Student: The target is a bacterial HicB-like antitoxin domain protein: MIYPFMTLEDDTEITHSEMLANGEVKVYVETPDEKDCFHSMVCYLPAYRVEDVKGYSEEEVAKHVDFIRKAANLILEFSQEGGFNNATAV

The starting design is a 93-residue minibinder: QLSLGYSPADTPFAERLFNNSHAAYQNRKEKVKRYRRILRRFGEPEYSDEELEAILKSQFLLLIRLLKRFYRAIGDREAVRYLEEVEREVLAQ

Modelled complex:
């Protein structure tokens, strides 16, 4: 499941996974570029390993990793709290 | 950062996170549209509007809980009281 975290002023969307079995969390970053097109990347926590960069420059990747570093502990807490599924509906 | 070491210097970032999430929750019907598009792009299952709104509500309530922990640790009682009031309003909806 992918969970919302933050929408930045330039419409960059930051979302994240549940905590994976190996203790990692995937942080997804995407920015609308053209109609139906996106710049995107994945950053794995806690290593800050970046993969699947599409469209972003190296400067843009570094900027997003800097933001993720500031938010990392919070994102890890969200991912451990689980994912949600506290809906009582069955 | 927010869960391992609590510093008053993190207050501007904590405020930015709260303001962003509070605005997203207040506009949750619009945010559901954007969130559904993202889920579709990643091949996630289709969820109802009610399910996606419930996720947005849960994420905001979790942020409030984590921020109350932050503000308690740095001794900002006024911020804790404000967040408790917002939490109560959200739970009443």
């Amino acid at each position: 499941m992918i969970y919302p975290f933050m929408t930045l002023e330039d419409d960059t969307e930051i979302t994240h996974s549940e905590m994976l079995a190996n203790g990692e969390v995937k942080v997804y970053v995407e920015t609308p570029d053209e109609k139906d097109c996106f710049h995107s990347m994945v950053c794995y926590l806690p290593a800050y390993r970046v993969e699947d960069v599409k469209g972003y420059s190296e400067e843009e990747v570094a900027k997003h990793v800097d933001f993720i570093r500031k938010a990392a502990n919070l994102i890890l807490e969200f991912s451990q709290e689980g994912g949600f599924n506290n809906a009582t509906a069955v | 950062q927010l869960s391992l070491g609590y510093s008053p210097a993190d207050t501007p970032f904590a405020e930015r996170l709260f303001n962003n999430s509070h605005a997203a929750y207040q506009n949750r019907k619009e945010k559901v549209k954007r969130y559904r598009r993202i889920l579709r792009r990643f091949g996630e299952p289709e969820y109802s509007d009610e399910e996606l709104e419930a996720i947005l509500k849960s994420q905001f309530l979790l942020l409030i809980r984590l921020l109350k922990r932050f503000y308690r640790a740095i001794g900002d009682r006024e911020a804790v009281r404000y967040l408790e009031e917002v939490e109560r309003e959200v739970l009443a909806q």

What does the site look like?

Tutor: Every structure and effect on binding here is computed from a predicted interface, not measured. The binder's first helix runs across target strands bearing Ile2, Pro4, Phe5 and Met6, beside the acidic Asp11, Glu13 and Glu30. Its second helix covers target Tyr3 and Pro4 and a helical surface, where Leu74, Phe78 and Phe84 lie near Glu77 and Glu81. Each mutant is compared with the reference, the best design so far, and all changes are in the binder.

Student: What does p.Ser3Asn/p.Gln59Met do?

Tutor: Predicted affinity increases, and this mutant becomes the reference. In the second helix, Gln59 touches target Tyr3 and Pro4 and hydrogen-bonds to the Pro4 backbone. Met59 gives up that bond but also reaches target Phe78, plausibly a good setting for a flexible nonpolar side chain. In the opening loop, Ser3 rests against target Asn73, while Asn3 only grazes it and Lys70. Neither change can be credited alone.

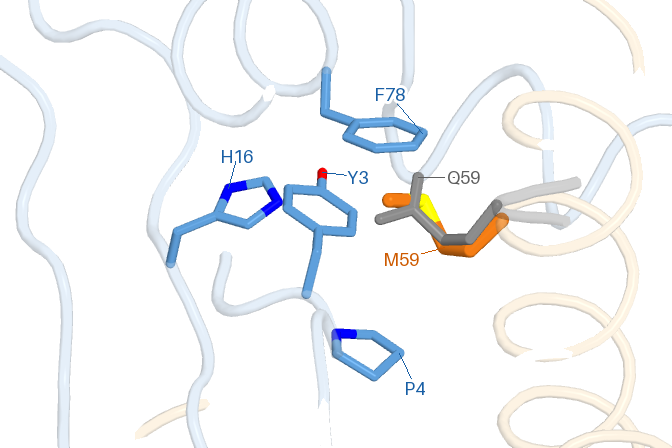
Binder p.Gln59Met near target Tyr3, Pro4 and Phe78, with the old side chain gray, the new one orange and target residues blue. Only one of the repeated predictions is pictured each time, with dashes for its possible hydrogen bonds; only those that persist from model to model count as bonds in the text.

Student: And p.Ser7Asp/p.Met59Arg?

Tutor: Predicted affinity holds steady, so the reference stays. Loop position 7 has no lasting target contact either way. Arg59 keeps methionine's packing partners and adds hydrogen bonds to target His16 and the Pro4 backbone, without a net benefit.

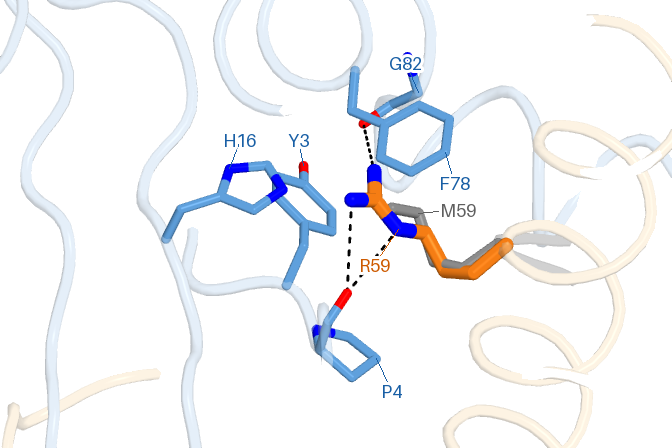
Binder p.Met59Arg among target Tyr3, Pro4, His16 and Phe78.

Student: How does p.Ile38Ala/p.Leu66Phe fare?

Tutor: There is little difference in predicted affinity, and neither change is kept. Ile38, in the first helix, lies against target Glu13 and Glu30, which the short alanine hardly reaches. In the second helix, Phe66 trades leucine's contacts with target Glu77 and Phe78 for Leu74. New contacts elsewhere, such as binder Arg37 against target Phe38, may offset the losses.

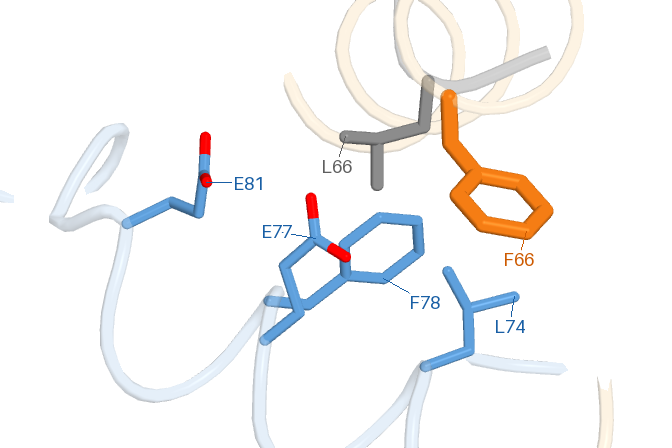
Binder p.Leu66Phe beside target Leu74, Glu77 and Phe78.

Student: What about p.Leu39Trp/p.Met59Gln?

Tutor: Predicted affinity decreases, so both are dropped. Leu39, in the first helix, touches target Met1 and Ile2. Trp39 loses Met1 and hydrogen-bonds to the Ile2 backbone, while binder Tyr35 loses its own bond to that backbone. Gln59 also lacks methionine's contact with target Phe78. Either the bulky ring or the reduced packing could be responsible.

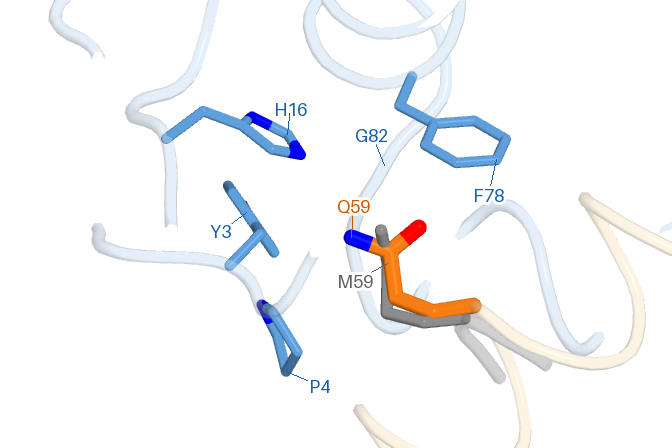
Binder p.Met59Gln with target Tyr3, Pro4 and Phe78.

Student: What happens with p.Phe42Gly/p.Ile55Leu?

Tutor: The reference stands, with predicted affinity about the same. Phe42, at the end of the first helix, covers target Ile2 and Tyr28, whereas glycine merely brushes Ile2. In the second helix, Leu55 keeps isoleucine's contact with target Tyr3 and exchanges Ala87 for Gly83 and Phe84. The ring at 42 seems dispensable, at least in this pairing.

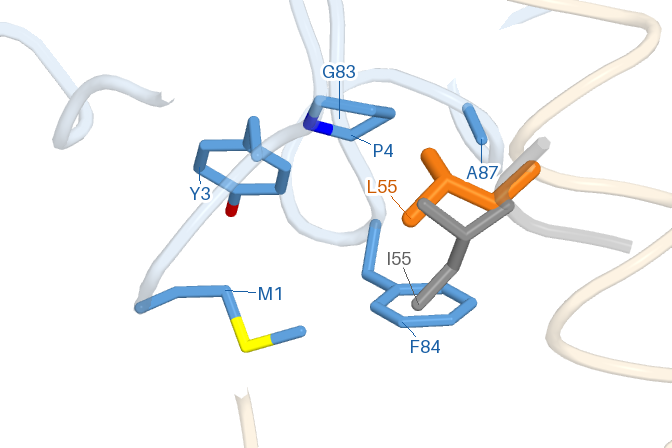
Binder p.Ile55Leu near target Tyr3, Gly83, Phe84 and Ala87.

Student: And p.Met59Arg by itself?

Tutor: It leaves predicted affinity essentially unchanged, and Met59 stays. Both side chains lie against target Tyr3, Pro4 and Phe78. Arginine's hydrogen bonds to target His16 and the Pro4 backbone may only repay the cost of taking its charge partly out of water.

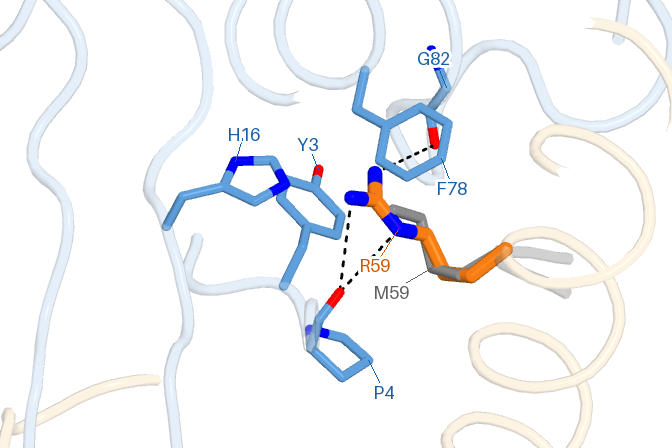
Binder p.Met59Arg beside target Tyr3, Pro4, His16 and Phe78.

Student: What comes of p.Phe42Val/p.Arg69Met?

Tutor: Predicted affinity is similar, so neither is adopted. Val42 keeps target Tyr28 but loses Ile2. In the second helix, Arg69 forms a salt bridge with target Glu77, while Met69 finds no stable partner. That bridge appears to be optional.

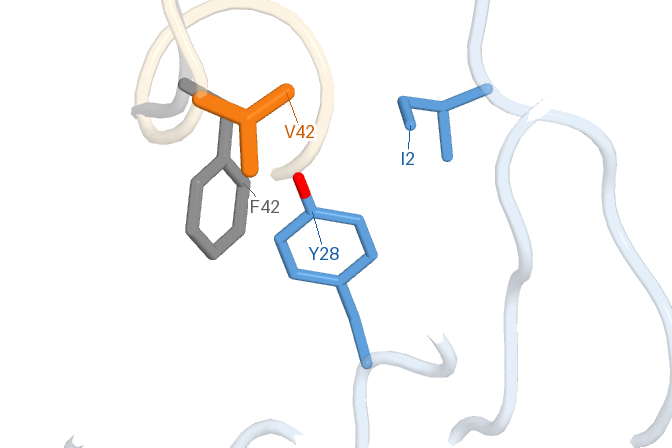
Binder p.Phe42Val next to target Ile2 and Tyr28.

Student: How about p.Leu2Gln/p.Ile55Lys?

Tutor: This pair decreases predicted affinity and is set aside. In the opening loop, Gln2 loses leucine's contact with target Lys70. Lys55 touches target Met1 in place of Tyr3 and Ala87. A charge may suit this nonpolar patch poorly, given that leucine is tolerated, but the loop change could also contribute.

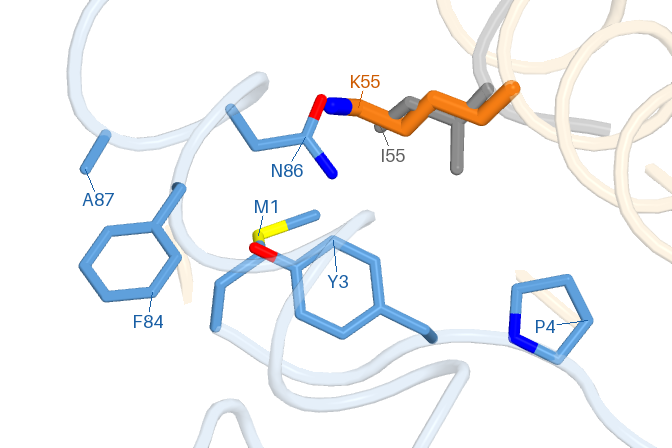
Binder p.Ile55Lys near target Met1, Tyr3 and Ala87.

Student: What does p.Arg16His/p.Tyr35Gln do?

Tutor: Predicted affinity decreases, leaving the reference in place. Both positions are in the first helix. His16 still touches target Met6 but lacks arginine's salt bridge to Glu9. Gln35 keeps tyrosine's hydrogen bond to the target Ile2 backbone and its Pro4 contact, yet no longer packs against Ile2. Binder Arg34 also loses interactions with target Asp11, Glu13 and Glu30, so the cost may be spread over several positions.

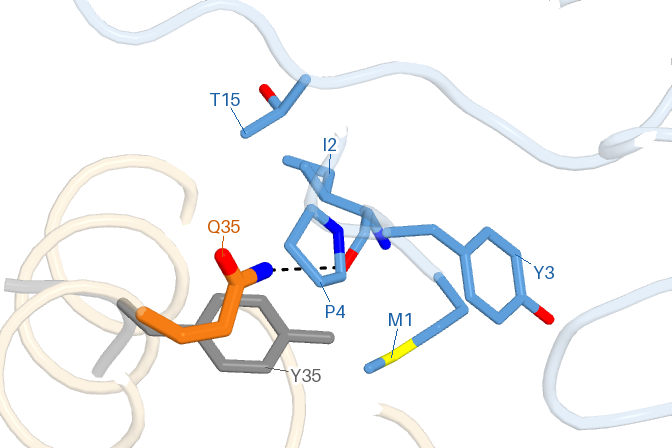
Binder p.Tyr35Gln beside target Ile2 and Pro4.

Student: And p.Leu63Lys?

Tutor: Here predicted affinity increases, and Lys63 joins the reference. Leu63, in the second helix, touches target Phe78. Lysine keeps that contact, adds target Phe5 and hydrogen-bonds to its backbone. As a lone change, it earns the credit. The likely reason is that its carbon chain packs between aromatic rings while its amino group reaches a backbone carbonyl.

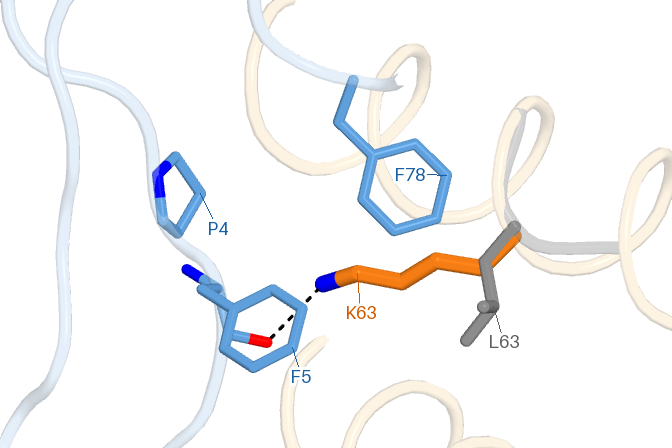
Binder p.Leu63Lys with target Pro4, Phe5 and Phe78.

Student: What about p.Leu4Phe/p.Met59Gln?

Tutor: Predicted affinity stays level, and the reference is retained. In the opening loop, Phe4 touches target Leu74 as leucine does and adds a backbone hydrogen bond to Asn73. Gln59 loses target Phe78, but binder Lys63 gains a bond to the target Pro4 backbone. These gains may compensate, or methionine may matter little in this setting.

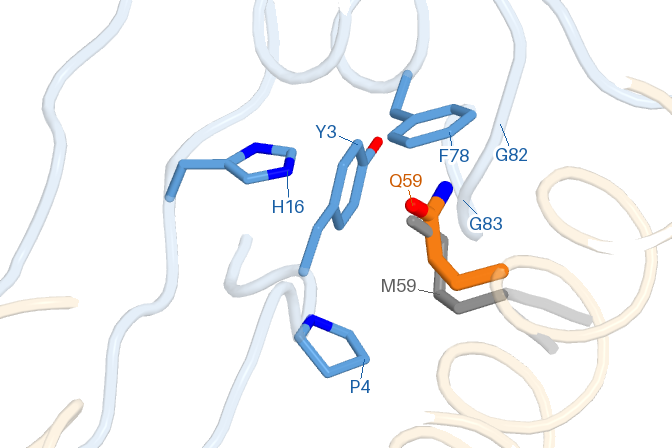
Binder p.Met59Gln among target Tyr3, Pro4, His16 and Phe78.

Student: How does p.Phe42Tyr/p.Lys63Leu compare?

Tutor: It roughly matches the reference in predicted affinity and is not kept. Tyr42 covers target Ile2 and Tyr28 as phenylalanine does, while Leu63 loses both interactions with target Phe5. You might expect a penalty for removing the lysine, and the contacts don't explain its absence.

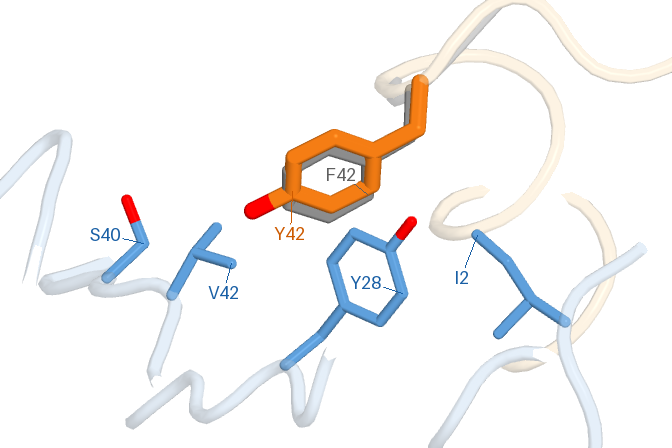
Binder p.Phe42Tyr near target Ile2 and Tyr28.

Student: What happens with p.Lys31His/p.Tyr47Arg?

Tutor: Predicted affinity hardly moves, so neither carries forward. Lys31, in the first helix, hydrogen-bonds to target Thr7, whereas the shorter histidine only skims Thr7 and Glu13. In the loop between the helices, Arg47 retains tyrosine's contact with target Met1 but loses Phe84. Neither lost interaction looks essential.

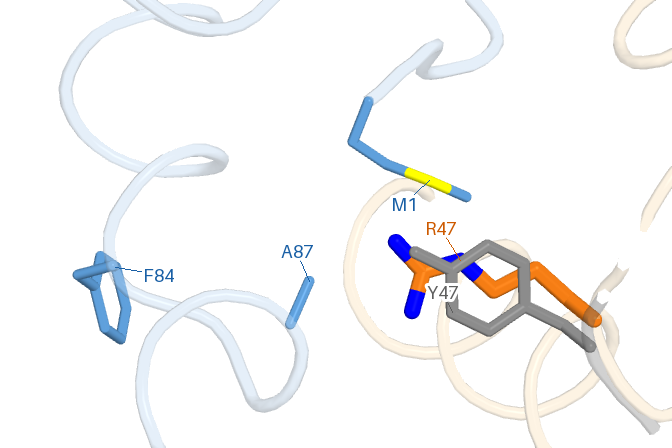
Binder p.Tyr47Arg beside target Met1 and Phe84.

Student: And p.Gln1Gly/p.Lys31Arg?

Tutor: No clear shift in predicted affinity appears, and the reference stays. The binder's first residue makes only glancing contact in either form. Arg31 preserves the hydrogen bond to target Thr7 and adds a salt bridge to Glu13. An extra charge pair need not help, perhaps because water competes for both partners.

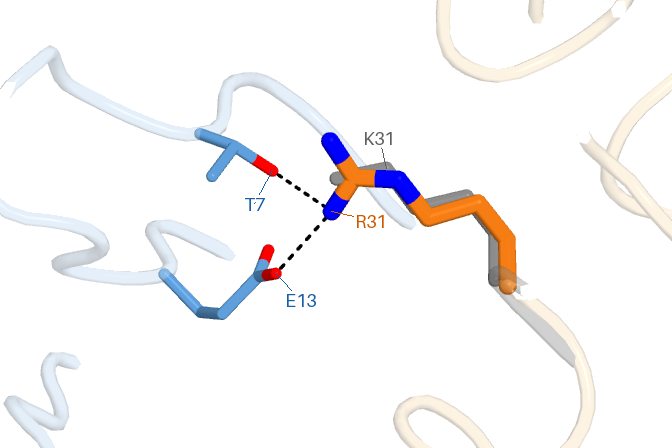
Binder p.Lys31Arg with target Thr7 and Glu13.

Student: What comes of p.Gln1Gly/p.Leu62Ser?

Tutor: Predicted affinity is about the same, so both are left behind. Gly1 remains marginal to the interface. Leu62, in the second helix, rests on target Phe78 and Glu81. Serine still touches Phe78 and hydrogen-bonds to Glu81, while binder Arg65 loses its salt bridge to that glutamate, possibly an even exchange.

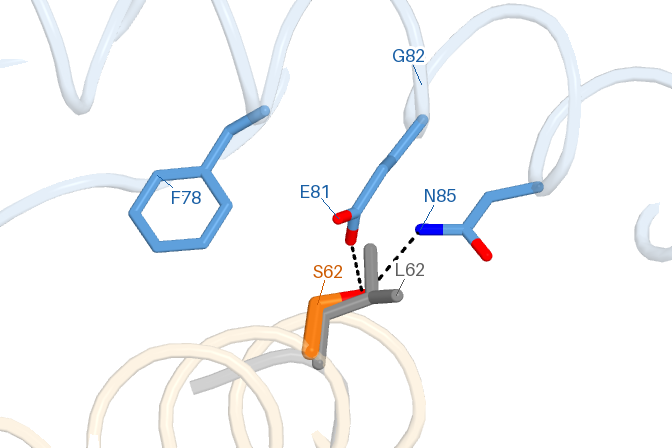
Binder p.Leu62Ser near target Phe78 and Glu81.

Student: How about p.Phe42Glu/p.Leu66Ala?

Tutor: The pair increases predicted affinity and gives a new reference. Glu42 lies against target Ile2 and Tyr28, as phenylalanine does. Ala66 keeps target Phe78 but loses Leu74. Elsewhere, binder Arg37 gains a salt bridge to target Glu30 and contact with Phe38, while binder Arg34 loses its bridge to target Glu13. The local contacts don't explain the gain; a subtle repositioning might, and neither change is tested alone.

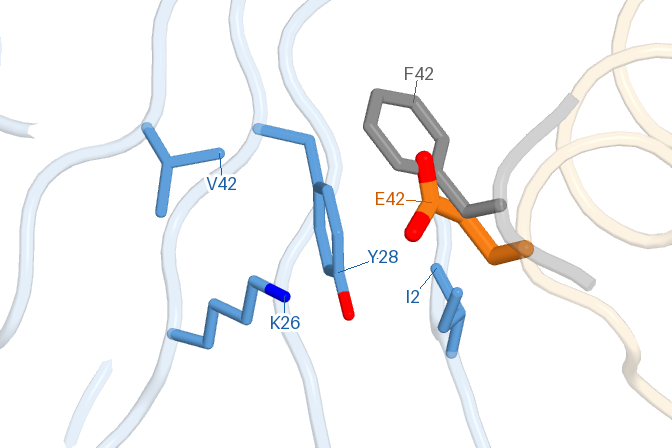
Binder p.Phe42Glu beside target Ile2, Lys26 and Tyr28.

Student: What does p.Leu62His/p.Arg65Asn do?

Tutor: Predicted affinity is virtually unchanged, and the reference holds. His62 keeps leucine's contacts with target Phe78 and Glu81 and adds a hydrogen bond to Glu81. One helical turn along, Asn65 loses arginine's salt bridges to target Glu77 and Glu81. The new bond may compensate, or those bridges may contribute little.

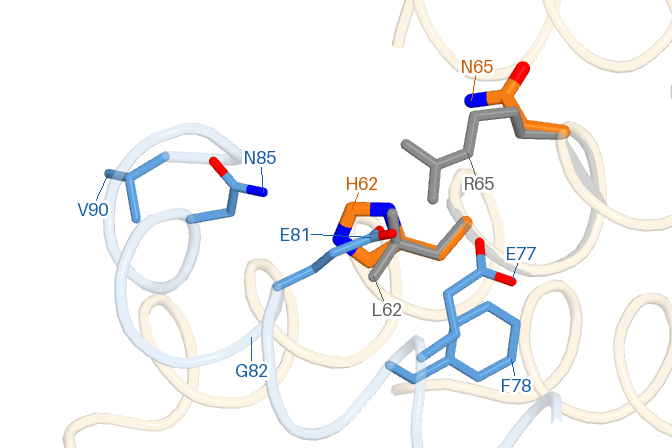
Binder p.Leu62His/p.Arg65Asn near target Glu77, Phe78 and Glu81.

Student: Which design is best overall?

Tutor: The one carrying p.Ser3Asn/p.Phe42Glu/p.Gln59Met/p.Leu63Lys/p.Leu66Ala. Its predicted affinity is far above that of the start, and its interface is modelled with confidence. Its sequence is: QLNLGYSPADTPFAERLFNNSHAAYQNRKEKVKRYRRILRREGEPEYSDEELEAILKSMFLLKIRALKRFYRAIGDREAVRYLEEVEREVLAQ

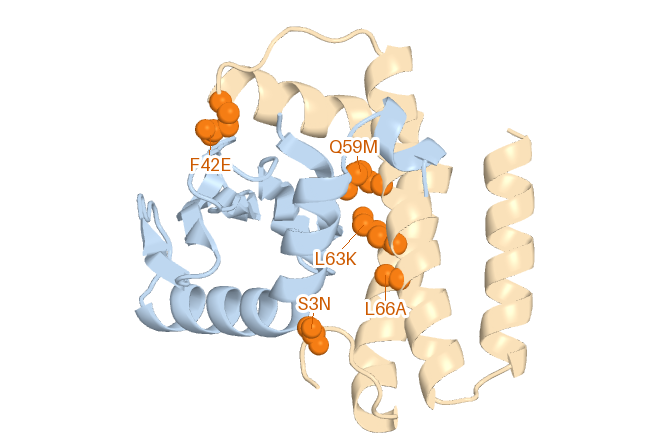
The whole final complex, with the target pale blue, the binder pale orange and side chains that differ from the start as orange spheres.

Student: So what does this target want from a binder?

Tutor: The predictions favor nonpolar packing combined with hydrogen bonds to the backbone of the target's first strand. On the second helix, that means isoleucine or leucine at 55 against target Tyr3, and a long side chain at 59, methionine or arginine, spanning target Tyr3, Pro4 and Phe78. Lys63, reaching target Phe5, is the only gain traced to a single change, though leucine there and glutamine at 59 are each tolerated in one pairing.

On the first helix, the predictions favor keeping Tyr35 against target Ile2 and Pro4, and Arg16 by target Met6 and Glu9. Binder Phe13 and Leu17 add packing, and Arg34, Arg37 and Arg41 face the acidic patch around target Glu30, though none of these five is varied. Glu42 and the small Ala66 are favored as a pair, while binder positions 31, 47, 62, 65 and 69 accept the substitutions tried.

The changes to avoid, each seen only in a double mutant, are lysine at 55, tryptophan at 39, and the joint loss of Arg16 and Tyr35. Extra hydrogen bonds or salt bridges do not reliably increase predicted affinity.